Biochemist: The target is the biotin carboxyl carrier protein of acetyl-CoA carboxylase from Myxococcota.

Target sequence: MSASIEALLSGEEIRAPEPGFFRLLVAADHLVAPGDTIGELEVLGRTIKITAPRITGLVKLVPGPALARRPVAYGEPLFRVATDLAIASAGAAAASQTSAAAEHGLVFRAPTSGRFYGRPTPDKPAFVSVGAEIGAGTTVCLLEVMKTFHRVTYGGHDVPPRAKVREVLVADGADVNQGDALLALEPIA

Starting binder sequence: NLTIDELEYILMELDEKIDVNEMKLGYLKARGGKEAEERMKETIEDLKTYREGYKKYKAEYEEALSQ

Computed backbone of the complex, before any changes:
Amino acid sequence: MSASIEALLSGEEIRAPEPGFFRLLVAADHLVAPGDTIGELEVLGRTIKITAPRITGLVKLVPGPALARRPVAYGEPLFRVATDLAIASAGAAAASQTSAAAEHGLVFRAPTSGRFYGRPTPDKPAFVSVGAEIGAGTTVCLLEVMKTFHRVTYGGHDVPPRAKVREVLVADGADVNQGDALLALEPIA
Amino acid sequence: NLTIDELEYILMELDEKIDVNEMKLGYLKARGGKEAEERMKETIEDLKTYREGYKKYKAEYEEALSQ
């Protein structure tokens, strides 16, 4: 009975019940039922088995590095469970709307939906400012997705390796959708 | 046993987690209120785990390099 803990559940999302070093033990499309062992969590020198909460369905993994373990925060998303297999597959056909930000020219876009924060803390200067030159790896913002903060760095195939910031298109604390324009850019050539 | 490459990745991820969670604490502190304080407690525990993990894996990494 000792050394196991039930994962948190939010909708169809399985979340970490404690901070630690998570190892996933189930594969994509594996059927999960309540009480199944789905992973392990190493917390300050002890290993805890993670059991599935009251949900049944197929494992859907979030893209990421395929490592033996990774650090996770309390409540951090681990994976999703598809509970209605026919409806889940139909939902994947909904392509996102074409970019409404085409009027801004060259832009850097949000990689996910979330709440935008353009500075490290509220009382510090913005990560990027109008007129600054930025390149791959430059921090653009933080995105708050649910309870988790993510650093967003400049890059990707849709933007040049270096660019000048023409405009910051989103205010601090504003909600954005995946694909929304965050920065308008100018080529440096 | 973790490889040098796996240890480097884990240390990189821990640096990122620590940095991002320290910034998160700043925003939660500014937001204020009961829910923000509870999230701050959770974040502090996360940071404790990440900092202890960093020490552990850094030592393992340095040991692996000395082999």
């Amino acid at each position: 009975m000792s050394a196991s803990i039930e994962a948190l559940l939010s909708g169809e999302e399985i979340r970490a019940p404690e901070p630690g070093f998570f190892r996933l033990l189930v594969a994509a499309d594996h059927l999960v039922a309540p009480g199944d062992t789905i992973g392990e969590l190493e917390v300050l020198g002890r290993t805890i088995k993670i059991t599935a909460p009251r949900i049944t369905g197929l494992v859907k993994l979030v893209p990421g590095p395929a490592l033996a373990r990774r650090p996770v925060a309390y409540g951090e998303p681990l994976f999703r469970v598809a509970t209605d297999l026919a409806i889940a597959s139909a939902g994947a056909a909904a392509a996102s709307q074409t970019s409404a930000a085409a009027e801004h020219g060259l832009v850097f876009r949000a990689p996910t939906s979330g709440r935008f924060y353009g500075r490290p803390t509220p009382d510090k200067p913005a990560f990027v400012s109008v007129g600054a030159e930025i390149g791959a790896g430059t921090t653009v913002c933080l995105l708050e997705v649910m309870k988790t903060f993510h650093r967003v760095t400049y890059g990707g195939h849709d933007v040049p390796p270096r660019a000048k910031v023409r405009e910051v298109l989103v205010a601090d604390g504003a909600d954005v959708n995946q694909g929304d324009a965050l920065l308008a850019l100018e080529p440096i050539a | 046993n973790l490889t040098i490459d796996e240890l480097e990745y884990i240390l990189m991820e821990l640096d990122e987690k620590i940095d991002v969670n320290e910034m998160k604490l700043g925003y939660l502190k500014a937001r204020g209120g009961k829910e923000a304080e509870e999230r701050m407690k959770e974040t502090i525990e996360d940071l404790k785990t990440y900092r202890e993990g960093y020490k552990k894996y850094k030592a393992e990494y340095e040991e692996a390099l000395s082999q």

Structural biologist: Every structure and every effect on binding here is a computed prediction rather than a measurement.

Biochemist: Would M23E strengthen the binder's grip on the target?

Structural biologist: No, it is predicted to weaken it greatly. M23, in the binder's first helix, rests against the target's P120, F127 and L142, and with glutamate there the binder cannot be placed reliably. Burying a charge in that nonpolar patch is probably too costly.

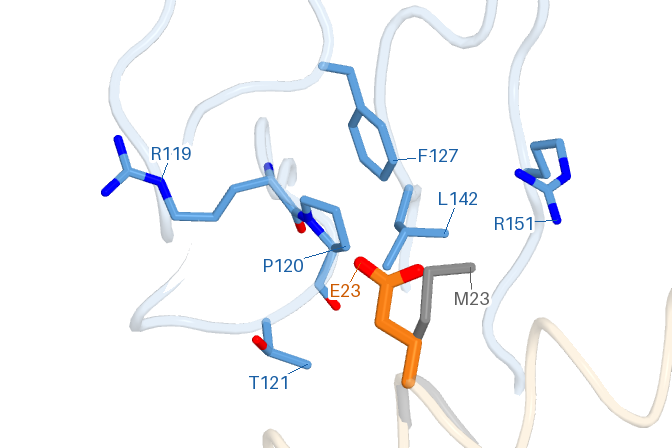
M23E overlaid on the earlier pose, with the old side chain gray, the new one orange and target residues, including P120, F127 and L142, blue. In every panel, a dashed line is a polar contact in that particular model; the text counts only contacts that most of the models share.

Biochemist: Assuming I10S+V20N+Y50W were built, would it beat the starting design, our current lead?

Structural biologist: Probably not; it is predicted to fall far short, with no dependable binding position. Only V20 has a steady partner beforehand, the target's F149. Polar asparagine may suit that ring poorly, though the other swaps could share the blame.

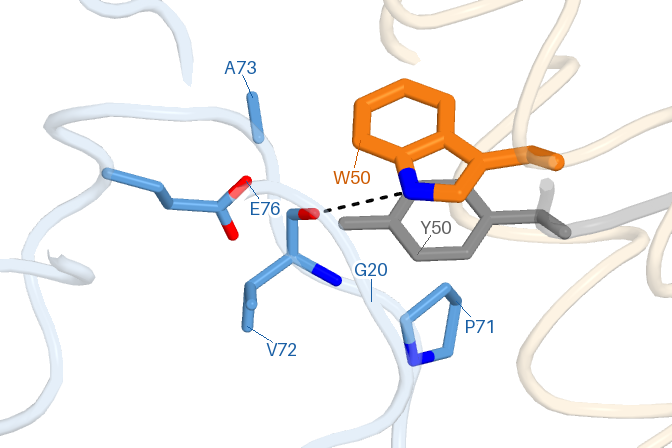
Y50W, with the target's G20, P71, V72, A73 and E76.

Biochemist: Were the binder to carry K24I+E42T+G53L, how would it fare?

Structural biologist: It is expected to do far worse than the current lead, and its placement becomes uncertain. K24 lies against the target's F149 and hydrogen-bonds to the backbone of its K147, a bond that isoleucine's side chain cannot make. That is a plausible cause, but E42 and G53, off the interface in the second helix, change too.

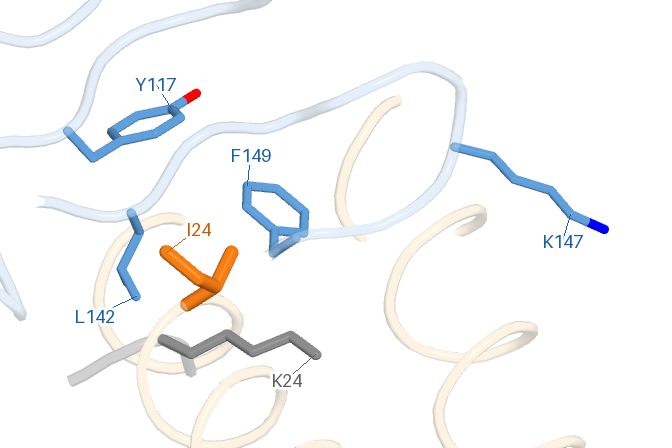
K24I, with the target's Y117, L142, K147 and F149.

Biochemist: Suppose E16W+E52W goes in. What happens to binding?

Structural biologist: Predicted binding drops sharply, and no trustworthy complex emerges. E16 forms a salt bridge with the target's R151, while E52 has no regular partner. Losing that charge pair may matter, as may adding two bulky rings.

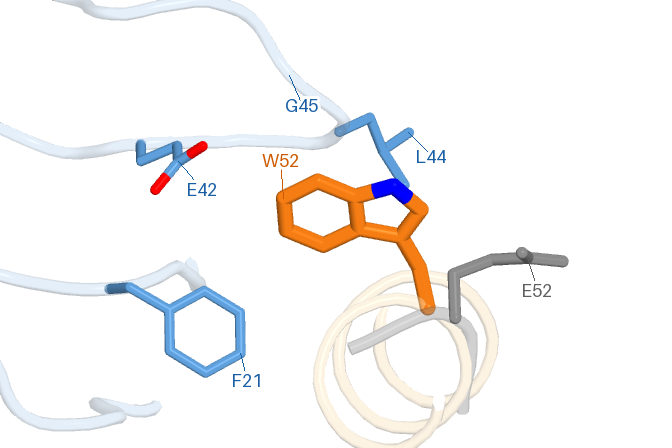
E52W, with the target's F21, E42, L44 and G45.

Biochemist: What happens to affinity with Y27R+R31Y+Y57D?

Structural biologist: Computed affinity falls steeply, and the docking is unreliable. Y27 nestles among the target's Y117, R119 to P122, L142 and F149, and R31 bonds to the target's Y117 and E144. Trading their chemistry plausibly spoils both the ring's fit and the salt bridge, although Y57D, away from those contacts, may contribute.

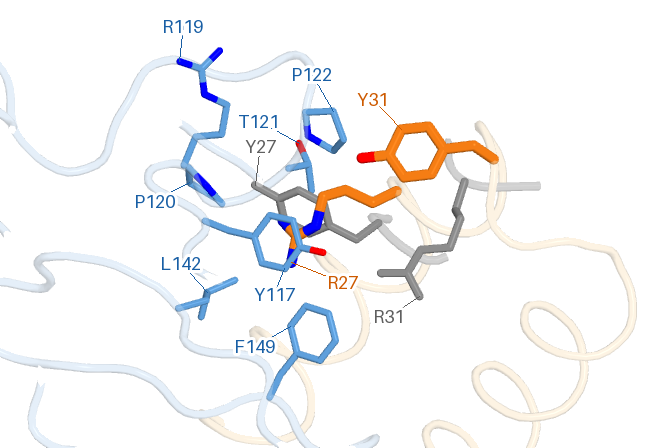
Y27R and R31Y overlaid on the earlier pose, with target residues including Y117, R119, P122 and F149.

Biochemist: Would Y57E alone tighten the grip?

Structural biologist: No, the modelled grip weakens, and the binder's position is left in doubt. Y57, in the second helix, has no consistent contact with the target here, so the contacts don't explain the loss.

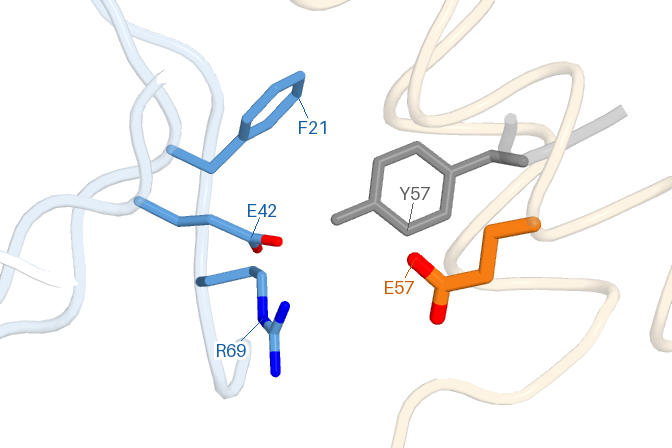
Y57E overlaid on the earlier pose, with the target's F21, E42 and R69.

Biochemist: Would an M23L+A30W variant outdo the current lead?

Structural biologist: Probably not; predicted binding is far poorer, with no convincing docking. Leucine keeps position 23 nonpolar, but its branching may fit the target's P120, F127 and L142 less well. A30 sits against the target's P122, where tryptophan may lack room. Either could be responsible.

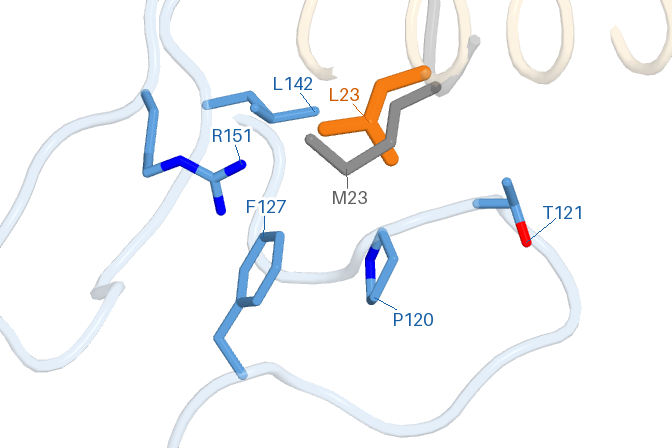
M23L overlaid on the earlier pose, with the target's P120, F127 and L142.

Biochemist: How would the binder fare with E13Y+Y27W?

Structural biologist: It is expected to do better, so this becomes the current lead. The binder settles in a different position, and Y13 meets the target's P19 and V43, where glutamate had no lasting contact. W27 keeps most of tyrosine's partners on the target, including the hydrogen bond to R119's backbone. It gives up L142, reaches D172 and adds a bond to P120's backbone. A larger ring with an NH donor may suit this site, but the swaps share the credit.

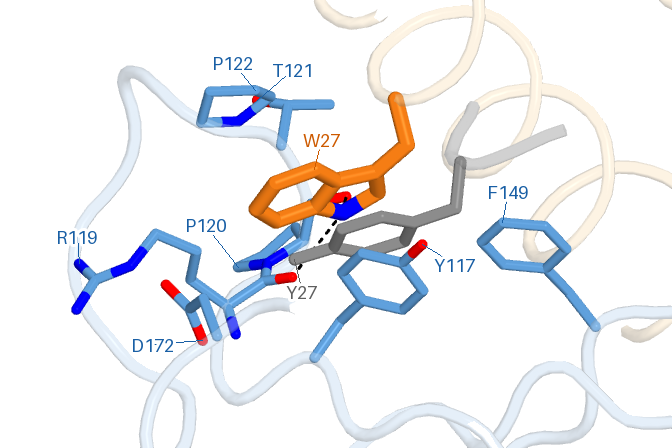
Y27W, with the target's Y117, R119 to P122, F149 and D172.

Biochemist: Say we introduce E6Q+M23Q+R31W. What does binding do?

Structural biologist: It decreases in the prediction. Q6 trades a salt bridge with the target's R69 for a hydrogen bond to its E42. Q23 keeps the target's P120 and L142 but loses F127. W31 leans on the target's Y117, giving up arginine's bonds to Y117 and E144. Those losses seem to outweigh both a new contact between Y13 and the target's L44 and the removal of R31's positive charge from beside the target's R115.

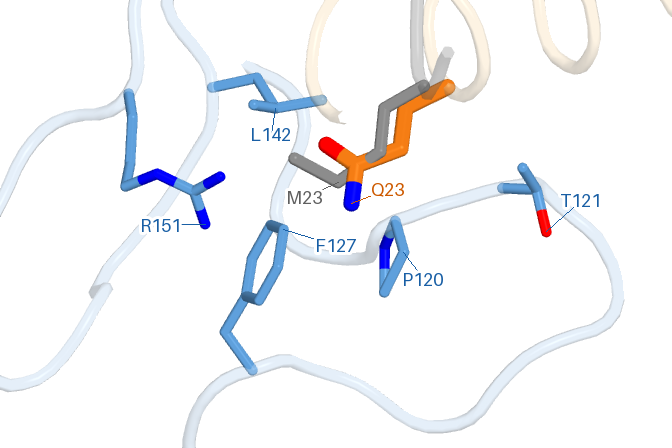
M23Q, with the target's P120, F127 and L142.

Biochemist: What does Y13F do to affinity?

Structural biologist: Predicted affinity holds steady, so the current lead keeps tyrosine. Phenylalanine still touches the target's P19 and V43 and adds G20, which suggests the hydroxyl contributes little.

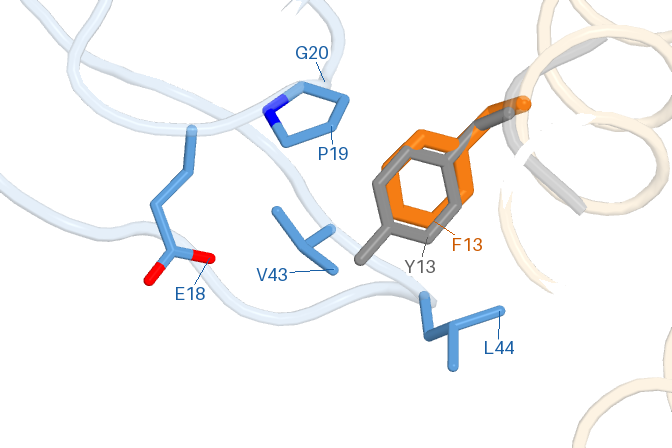
Y13F, with the target's P19, G20 and V43.

Biochemist: Would E6A+K24L make the binder hold on more firmly?

Structural biologist: No, the predicted hold is much weaker, and the placement is unreliable. Alanine cannot pair with the target's R69, nor can leucine's side chain bond to the backbone of its K147. Replacing K24 with a nonpolar residue again accompanies a large loss, though never as the only swap.

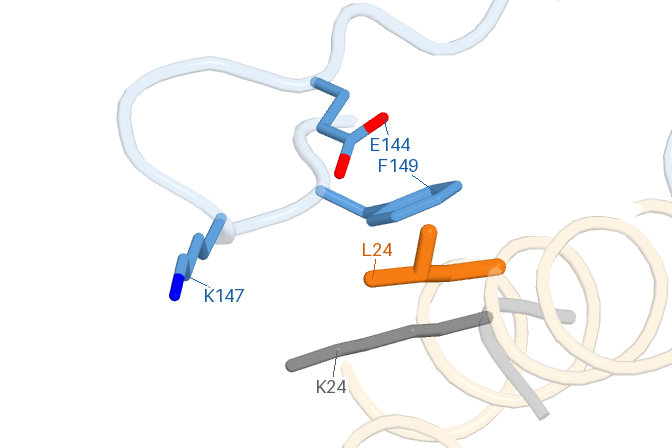
K24L overlaid on the earlier pose, with the target's E144, K147 and F149.

Biochemist: If Y50E were built, would it beat the current lead?

Structural biologist: Probably not; it is expected to trail badly. Neither residue at this second-helix position holds a contact with the target, yet the binder moves, and its R39 loses the target's E144 and K147. The effect looks indirect, perhaps through how the helices sit together.

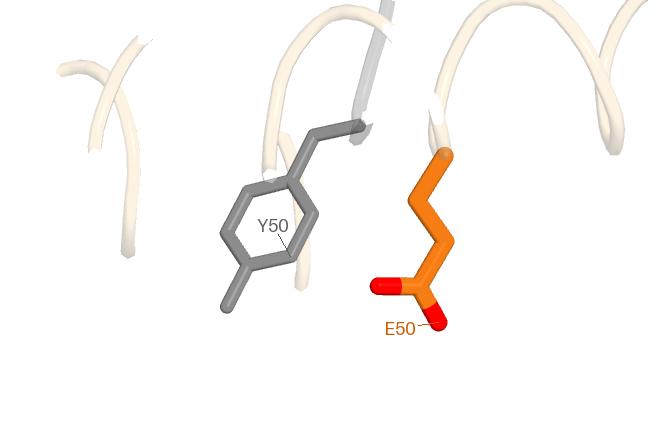
Y50E, with the old binder overlaid on the new pose and no target residue near enough to draw.

Biochemist: And were the binder to carry L2R?

Structural biologist: It is predicted to bind better, and it takes over as the current lead. Leucine, in the loop at the binder's N-terminus, has no settled partner. Arginine forms a salt bridge with the target's D36 and a hydrogen bond to the backbone of its P34, plausibly anchoring that end. Elsewhere, Y13 now bonds to the backbone of the target's T83, and L14 and T49 meet the target's L31.

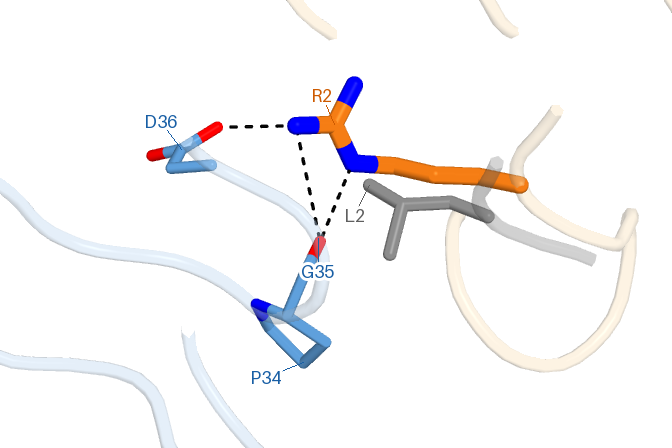
L2R, with the old binder overlaid on the new pose, beside the target's P34, G35 and D36.

Biochemist: Suppose E16Q+M23V+Y57K comes in. What happens to binding?

Structural biologist: Modelled binding decreases greatly, leaving no credible arrangement. Glutamine lacks the charge to pair with the target's R151, and valine may be too short for the patch around its F127. Lysine replaces a tyrosine that now touches the target's A33 and hydrogen-bonds to its D36. Any of these could hurt.

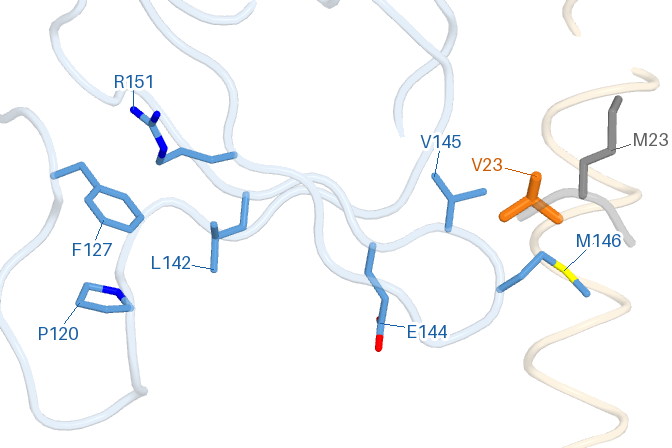
M23V, with target residues including P120, F127 and L142.

Biochemist: How does affinity respond to E16D+K56W?

Structural biologist: Computed affinity is about unchanged, so neither swap is kept. Aspartate preserves the salt bridge to the target's R151, suggesting that charge matters more than length. K56 only grazes the target's D36, and tryptophan finds no partner. The binder's V20 gains the target's R151, while T49 loses the target's L31.

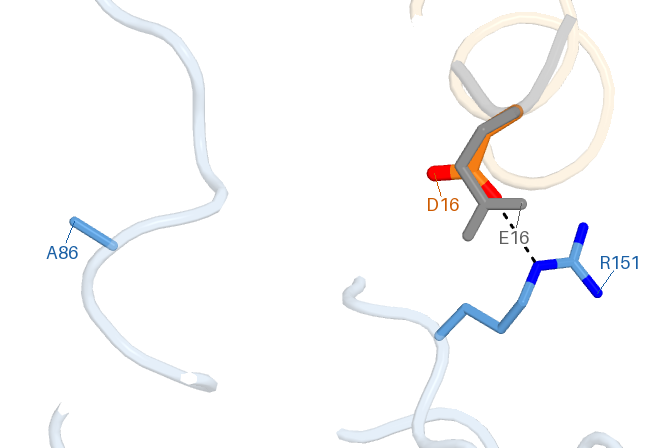
E16D, with the target's A86 and R151.

Biochemist: Would V20I+R39M+Y50H strengthen the grip?

Structural biologist: Yes, the predicted grip strengthens, and all three enter the current lead. I20 stays against the target's F149 with a little more nonpolar surface. M39, in the second helix, still rests on the target's K147 but gives up arginine's bonds to that backbone and to E144, so those appear dispensable here. H50 only brushes the target's L58, which tyrosine had come to lie against. R2 and Y9 also gain nonpolar contact with the target's P34. No single swap can be credited.

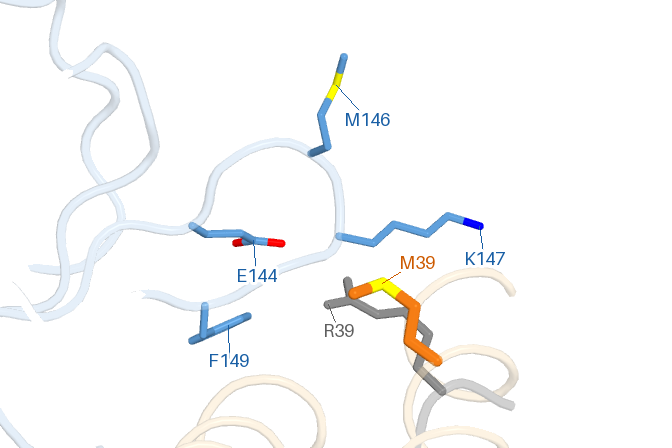
R39M, with the target's E144, M146, K147 and F149.

Biochemist: Would a Y13F+D46A variant beat the current lead?

Structural biologist: Probably not; they are predicted to be even, so the lead stays. F13 keeps the target's T56, G57, T83 and L85 and adds L31 and L58, but loses the hydrogen bond to T83's backbone. A46 drops a faint contact with the target's L58. The binder's Y9 and I10 lose the target's P34, while E6 and K17 pick up contacts. The gains and losses may simply cancel.

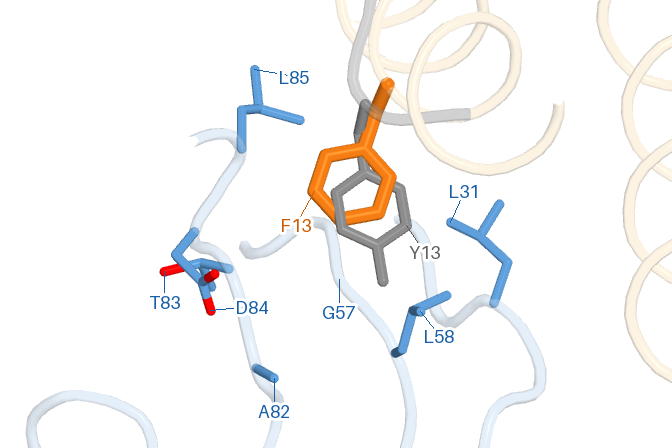
Y13F, with target residues including L31, T56, G57, L58, T83 and L85.

Biochemist: Which design comes out best overall?

Structural biologist: The one carrying L2R+E13Y+V20I+Y27W+R39M+Y50H. It is predicted to bind far better than the start, and its interface is modelled with confidence.

Final binder sequence: NRTIDELEYILMYLDEKIDINEMKLGWLKARGGKEAEEMMKETIEDLKTHREGYKKYKAEYEEALSQ

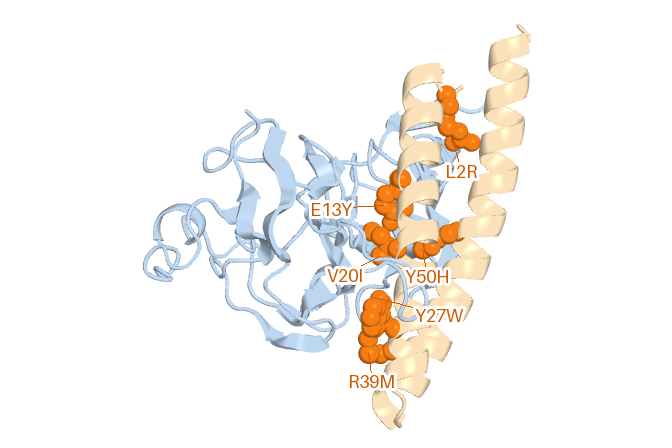
The whole final complex, with the target pale blue, the binder pale orange and side chains that differ from the start as orange spheres.

Biochemist: So what does this target want from a binder?

Structural biologist: The predictions favor a first helix with a nonpolar face and well-placed charges around it. That means methionine at 23 for the target's P120, F127 and L142, a large aromatic such as tryptophan at 27 beside its Y117 to P122, and a nonpolar residue such as isoleucine at 20 for its F149. Around these, they favor an acid at 16 which, with D19, pairs with the target's R151, lysine at 24 for its K147 backbone, and arginine at 31 for its Y117 and E144.

Toward the other end, they favor arginine at 2 for the target's D36 and either tyrosine or phenylalanine at 13 near its T56 and L85. The binder's D5, Y9, I10 and Y57 cover the neighboring target surface around A33, P34, D36 and R54.

The clearest things to avoid, each seen in a single swap, are glutamate at 23, 50 or 57, although the last two lay outside the interface in those rounds. The predictions also lean against other replacements for M23, nonpolar residues at 24, aromatics at 31 and losing the charge at 16, but that evidence comes only from combined swaps.